The target, sulfurtransferase complex subunit TusC from Gammaproteobacteria, poses a mixed chemical problem: its site sets nonpolar helical side chains beside acidic loops. A binder has to cover the former without stripping water from the latter and leaving them unpaired.

Target sequence: MNTTTTPQDILILQRQAPYGSSIAREGLDFILTSAAYDQNLSVLFLTDGVFQLLTNQNSKAIGLKNHAGALEVLPLYDIENLYAVSEDLMERSINPSDILAGVNIINREQAKQLIEQHTKVIGF

Starting antibody Fv: VH: EVQLVQSGAEVKKPGESLKISCKGSGYTFTRYLIGWVRQMPGKGLEWMGIINPRNGVTRYSPSFQGQVTISADKSITTAYLQWSSLKASDTAMYYCARTRFDPSFLETDLWGQGTLVTVSS VL: DIVMTQTPLSSPVTLGQPASISCRSSQSLLWLSGVNDLSWLQQRPGQPPRLLIYEASNRYSGVPDRFSGSGAGTDFTLKISRVEAEDVGVYYCMQNLELPLTFGGGTKVEIK

Computed backbone of the complex, before any changes:
């Protein structure tokens, strides 16, 4: 029986730095796996998760290049709705010019609205 | 019957434009990525770039960024590789290749027959 | 970019004897899932490449069992247990971990 895959409106929360634990990498794996199954997927980076978006570091020595490289290909996998919380960037002294291109910077109120607008929210 | 069929061989002069094609059939075209690979005479394989035909997003090898344009028309299940101004050094065999849209990643499981492009004065 | 280095460049082999091809990557190809993102391709004379081995050790559909892949991390091997005349061609390893995708320089297998 052929069942038509219906895209799900899924929001992934990425709250952990890409170093120090495996949680950020587990979230990335879930994102990529979900993209393979035609899910309508958005990703919100908040709190320490905003560190995942840094692009101009000597990341090769600590494995960050592989993580950042995987995020850079997300639009290739139909994952284009990427968001970062401006207050979390500011609190961590991260310049918006130093993060992954194409990420939509939104404030906390907009992030709250984004979360409320999704039927499935999965946190990492 | 799953196949990628490329356009025929081309003989061109430096400075001319060219667009070669790769038509996919026998599978759902928009569920896979299409990559392009160059093989210069007597040389190995060089990955040039890739496109998602569903949304048109491309990624290029740094060596080819700005040198070629990759595009697709999903309504006719066709991907394209395009030069605005050919050089003699563009003489090569060009392959399109289907790449899995899969978390195990970027495996290239189906290849077109190749399009020979000869650029000479 | 991940640099892929193949040895030997040429492997003349007596018909029916084994061949072994080595591929080394400049970075680990181990993905988060535990899978090594390494493929082996065969290009017969005058033909396009074809996939032989994916994920380092899995034979692609239709590939004879005389072909086997092994290795992990940065060091990988393709073996042909008994070389047949149809196995003549150039073999490439290819990393599938990150863009740009990159190939080894190729190993020519030929009957001596």

The structures and binding outcomes described here come from computational prediction, not from measurement. Residues are numbered sequentially along each chain, not by an antibody scheme. Each step is compared with the baseline, the best design up to that point.

Step 1 combines heavy-chain N52Y with light-chain L99F, and predicted affinity falls sharply. In the baseline, heavy-chain Asn52 rests against target Leu76 and hydrogen-bonds to its backbone and to target Asp78, while light-chain Leu99 touches target Val73. The variant cannot be placed reliably. The rings may be too bulky, but neither mutation can be blamed alone, and both are dropped.

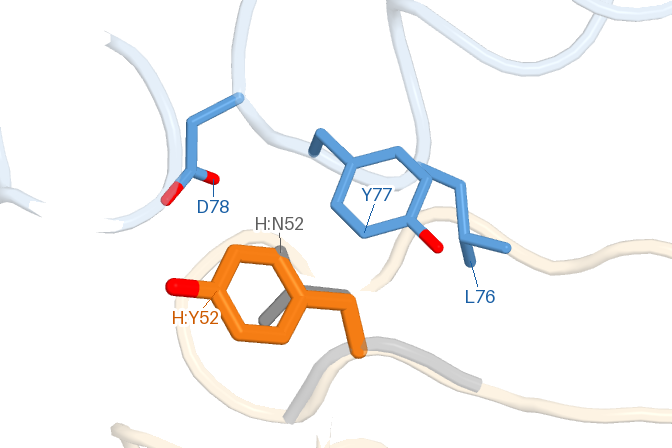
Heavy-chain N52Y is overlaid on the baseline pose, with the old side chain gray, the new one orange, and target Leu76, Tyr77 and Asp78 blue. The close-ups each come from a single predicted structure, whose polar contacts are dashed; the text follows the consensus of the predictions, so the two can differ.

Step 2, heavy-chain N55D/R59S, is predicted to bind far more weakly. Heavy-chain Asn55 ordinarily hydrogen-bonds to the target's Asp78 and Pro75 backbone, and heavy-chain Arg59 to its Glu72 backbone. No dependable arrangement emerges for the variant, though adding an acid and removing a positive charge plausibly disfavors this acidic surface. The baseline stays.

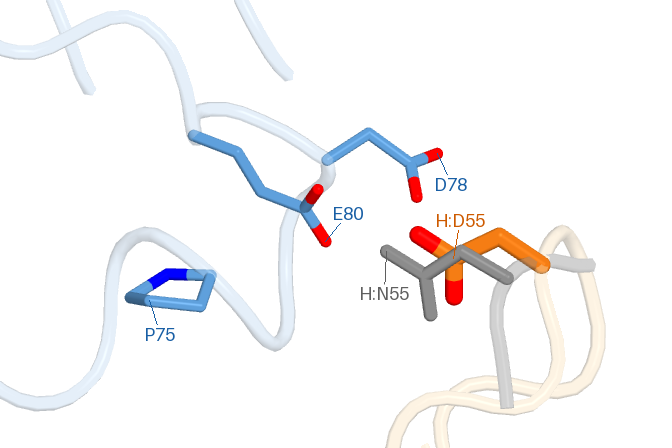
Heavy-chain N55D is shown with target Pro75, Asp78 and Glu80.

With heavy-chain R31H/N52F in step 3, the modelled interaction gets much weaker. Heavy-chain Arg31 forms a salt bridge with target Asp38 that a mostly neutral histidine would struggle to keep, and phenylalanine cannot supply the side-chain hydrogen bonds of heavy-chain Asn52. This is inference, since the variant's placement is uncertain. The pair is discarded.

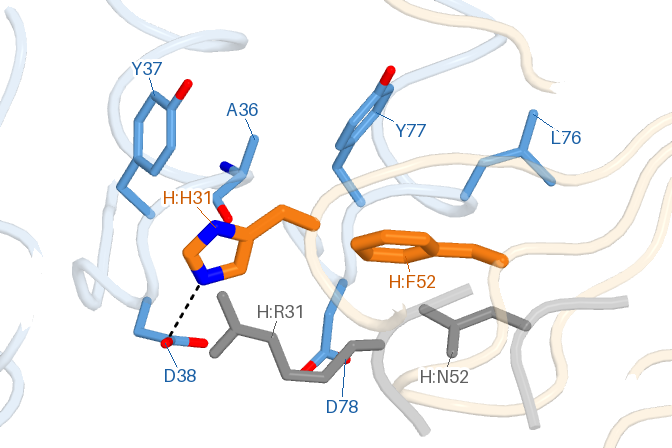
Heavy-chain R31H/N52F appears with target residues including Asp38, Leu76 and Asp78.

Step 4 makes heavy-chain R31K/F101K, and predicted affinity rises sharply. Heavy-chain Lys31 preserves the salt bridge to target Asp38. Where heavy-chain Phe101 lies against target Ala36 and Tyr77, lysine keeps the Tyr77 contact and pairs with target Asp78. Its hydrocarbon stem and charged tip seem suited to this boundary between aromatic and acidic surface.

The binder also shifts: heavy-chain Asn55 trades its bond to target Asp78 for contact with target Glu80, heavy-chain Asp102 meets target Ala36, and some light-chain packing is lost. Both mutations enter the baseline, with the credit shared.

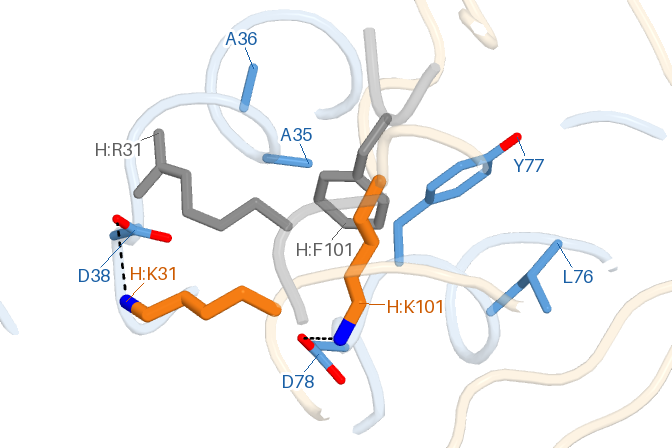
Heavy-chain R31K/F101K is drawn with target residues including Ala36, Asp38, Tyr77 and Asp78.

Step 5, heavy-chain R59Q/D102T, is predicted to improve binding. Heavy-chain Gln59 settles against target Leu76 in place of arginine's bond to the target Glu72 backbone. Heavy-chain position 102 exchanges contact with target Ala36 for a backbone hydrogen bond to target Tyr77. The pose moves again, bringing heavy-chain Pro103 onto target Thr33 and Ala36, and heavy-chain Phe105 onto target Val73. Shedding a carboxylate near an acidic site may help, although the effects are not separated. Both mutations are carried forward.

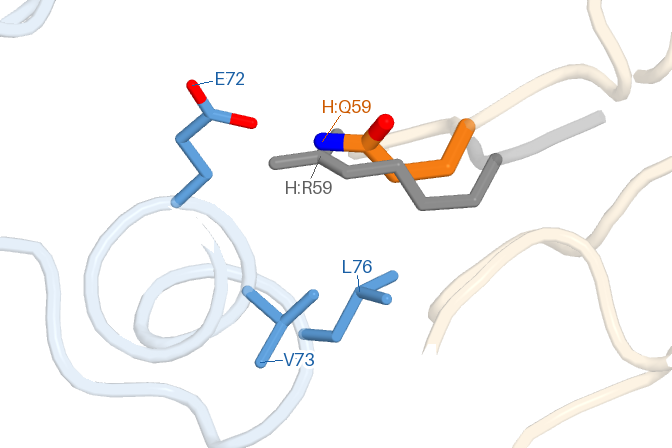
Heavy-chain R59Q is shown with target Glu72, Val73 and Leu76.

In step 6, heavy-chain N55M/F105I makes the modelled interaction weaker. Heavy-chain Asn55 by now hydrogen-bonds to the target's Pro75 backbone and Glu80, whereas methionine only leans on Glu80. Heavy-chain Ile105 retains a backbone bond to target Tyr77 but touches target Ala70 instead of Val73. Either the missing polar bonds or the altered packing could be responsible, and neither mutation is kept.

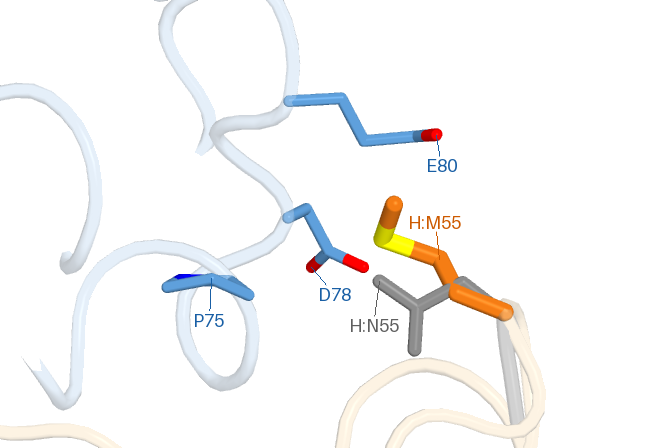
Heavy-chain N55M appears with target Pro75, Asp78 and Glu80.

Step 7 pairs heavy-chain T102D with light-chain L32Y, and predicted affinity falls. Light-chain Tyr32 hydrogen-bonds to target Arg25, which leucine merely touches, and reaches target Asp29. However, the pose shifts, and heavy-chain Asp102 returns to target Ala36 without the backbone bond to target Tyr77. The restored acid may outweigh anything tyrosine adds. The baseline is unchanged.

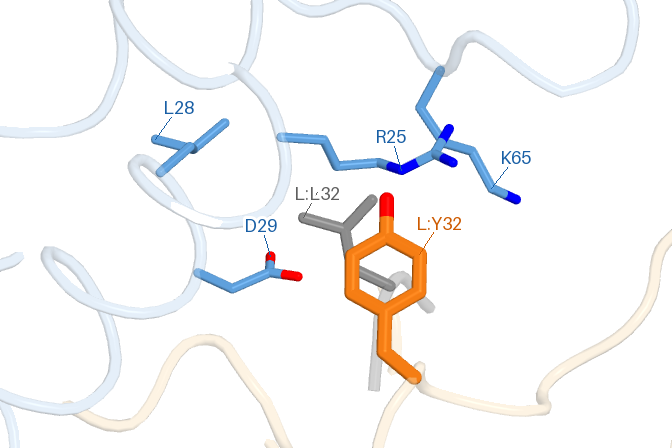
Light-chain L32Y is drawn with target Arg25, Leu28, Asp29 and Lys65.

Heavy-chain N52L/P103F, step 8, is predicted to impair binding severely. Heavy-chain Leu52 still touches target Leu76 and Asp78 but hydrogen-bonds to neither. Heavy-chain Phe103 keeps proline's contact with target Thr33 and loses target Ala36, and the salt bridge from heavy-chain Lys101 disappears. Covering target Asp78 while removing its polar partners is a likely cost. Both mutations are dropped.

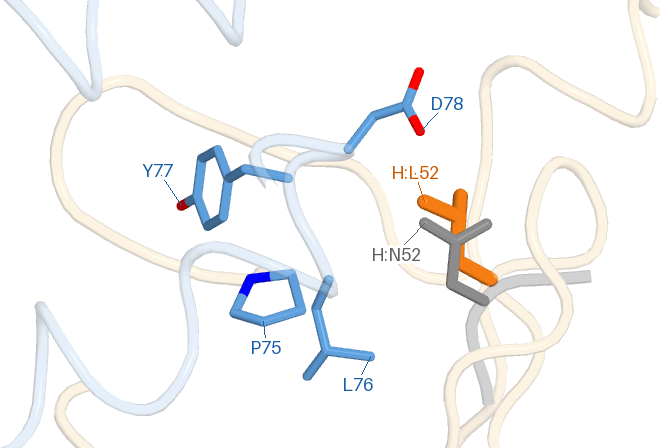
Heavy-chain N52L is shown with target Pro75, Leu76, Tyr77 and Asp78.

Step 9 makes heavy-chain L106I alone, and the variant is predicted to bind more weakly. Both isomers sit against target Tyr77, so the contacts do not explain the difference. Leucine stays.

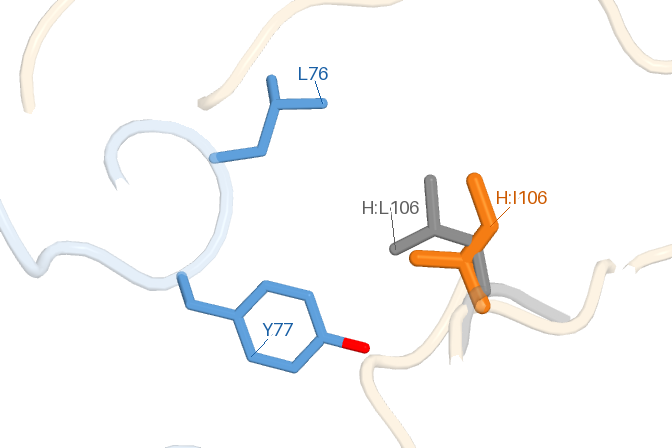
Heavy-chain L106I appears with target Leu76 and Tyr77.

With heavy-chain L106Y in step 10, predicted affinity falls steeply. Tyrosine keeps the packing against target Tyr77 and adds a hydrogen bond to it. Other contacts form too, but heavy-chain Phe105 leaves target Val73. Together with step 9, this suggests that the position needs leucine's particular shape, and that extra contacts need not mean a better fit. The baseline holds.

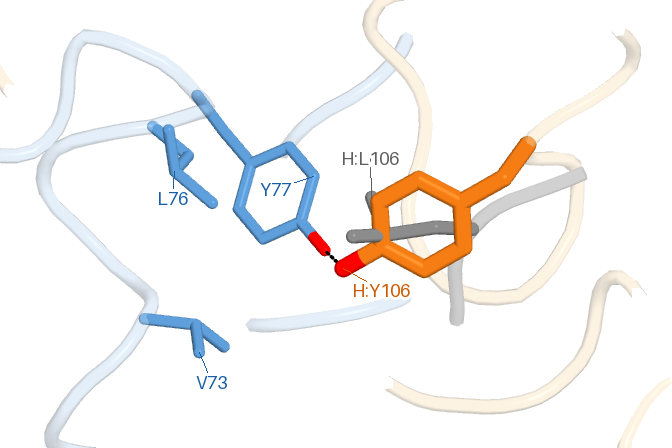
Heavy-chain L106Y is drawn with target Val73, Leu76 and Tyr77.

Step 11 introduces heavy-chain K101L, and the modelled interaction gets much weaker. Leucine still lies against target Tyr77 but cannot form the salt bridge to target Asp78. As this is the only mutation, it points to lysine's charge as the important feature and supports a role for it in step 4. Lysine is retained.

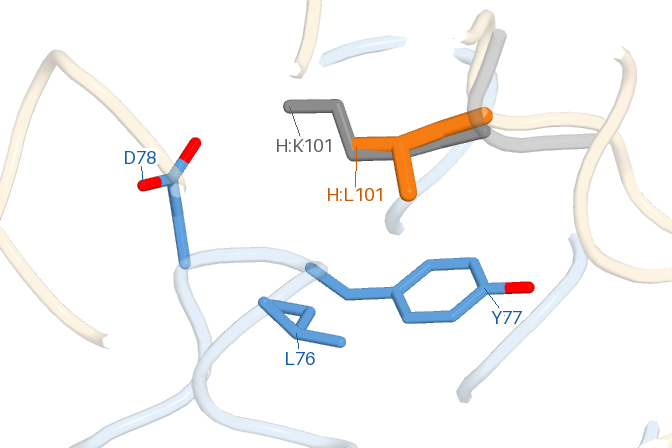
Heavy-chain K101L is shown with target Leu76, Tyr77 and Asp78.

Step 12 joins heavy-chain N55Y to light-chain W31P and is predicted to impair binding. Heavy-chain Tyr55 lies over target Asp78 and Glu80 without asparagine's hydrogen bonds, and heavy-chain Val57 loses target Leu76, as in step 6. Light-chain Trp31 touches target Leu32, while proline finds no lasting contact. Either loss could matter, and the pair is set aside.

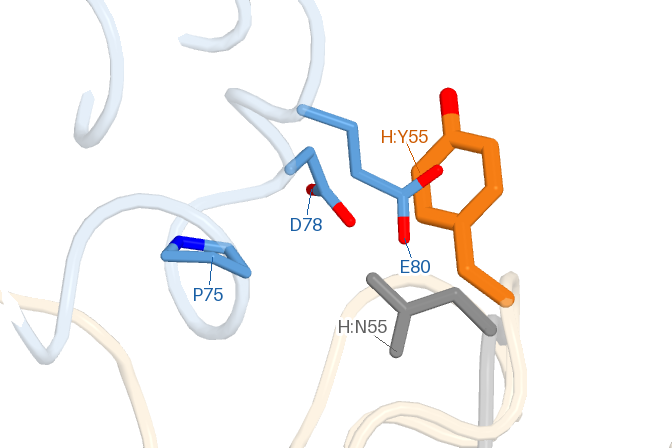
Heavy-chain N55Y appears with target Pro75, Asp78 and Glu80.

In step 13, heavy-chain I50D/N55S is predicted to bind far more weakly. Heavy-chain Ile50 covers target Leu76, which aspartate only grazes. Heavy-chain Ser55 just brushes target Asp78 and lacks the bonds to target Pro75 and Glu80. A carboxylate is probably a poor neighbor for leucine, and serine may be too short to replace the amide. Neither is adopted.

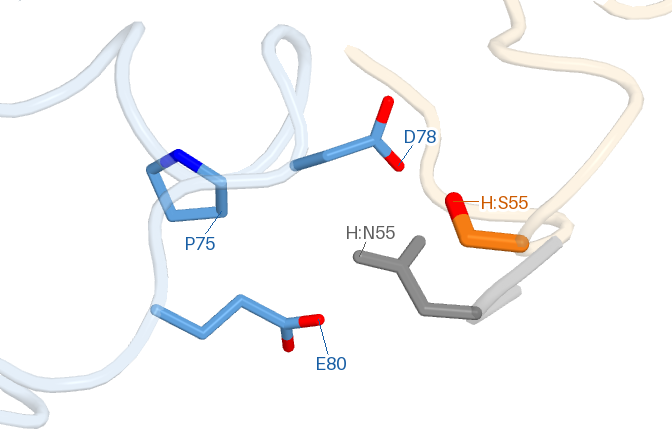
Heavy-chain N55S is drawn with target Pro75, Asp78 and Glu80.

Step 14 makes light-chain L97T, and the modelled interaction gets stronger. Leucine has no consistent contact with the target, and threonine only skims target Asn66, while light-chain Trp31 loses target Leu32. These contacts do not account for the gain. The mutation joins the baseline.

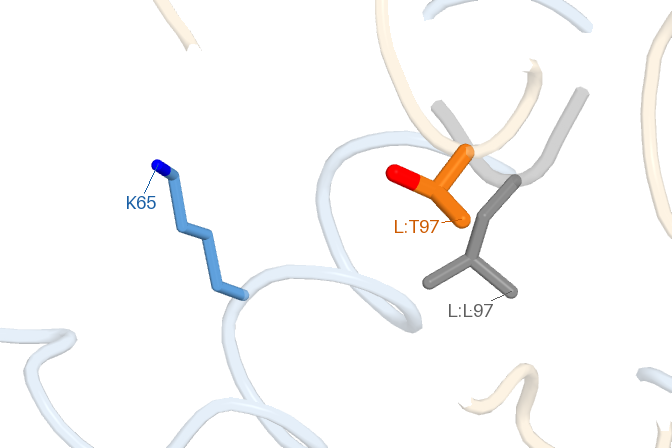
Light-chain L97T is shown with target Lys65.

The best design overall carries heavy-chain R31K/R59Q/F101K/D102T and light-chain L97T. It is predicted to bind far more tightly than the start, with a confidently modelled interface.

Final sequence: VH: EVQLVQSGAEVKKPGESLKISCKGSGYTFTKYLIGWVRQMPGKGLEWMGIINPRNGVTQYSPSFQGQVTISADKSITTAYLQWSSLKASDTAMYYCARTRKTPSFLETDLWGQGTLVTVSS VL: DIVMTQTPLSSPVTLGQPASISCRSSQSLLWLSGVNDLSWLQQRPGQPPRLLIYEASNRYSGVPDRFSGSGAGTDFTLKISRVEAEDVGVYYCMQNTELPLTFGGGTKVEIK

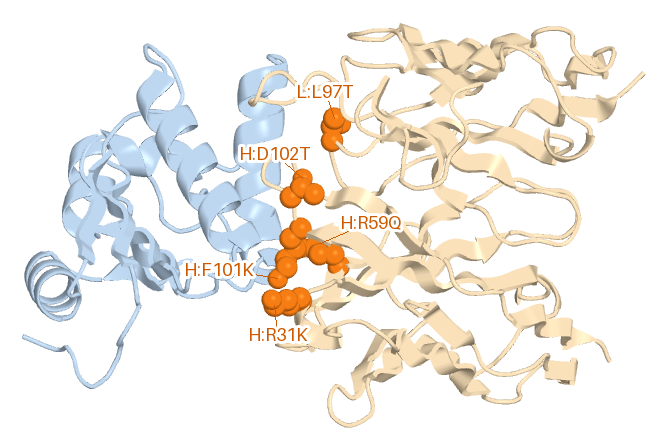
The whole final complex shows the target in pale blue and the binder in pale orange, with side chains that differ from the start as orange spheres.

For this target, the predictions favor positive charge facing the acidic loops. The clearest case is heavy-chain Lys101, which lies along target Tyr77 and pairs with target Asp78. Heavy-chain Lys31 and Arg54 serve target Asp38, with Arg54 also reaching Asp78. Small amides appear preferred at heavy-chain 52 and 55, where they bond to the target's backbone and to its Asp78 and Glu80, although every replacement there comes with another mutation.

The favored nonpolar core surrounds target Leu76 with heavy-chain Leu33, Ile50 and Val57, joined by Gln59. Heavy-chain Pro103 sits on target Thr33 and Ala36, heavy-chain Phe105 on target Val73, and heavy-chain Leu106 on target Tyr77. The light chain covers the region around target Lys65 and Asn66, and does better with threonine than leucine at its position 97. The predictions argue against removing the charge at heavy-chain 101 or reshaping heavy-chain Leu106. Less directly, they disfavor acids at heavy-chain 50, 55 and 102, and bulky or nonpolar replacements for the asparagines at heavy-chain 52 and 55.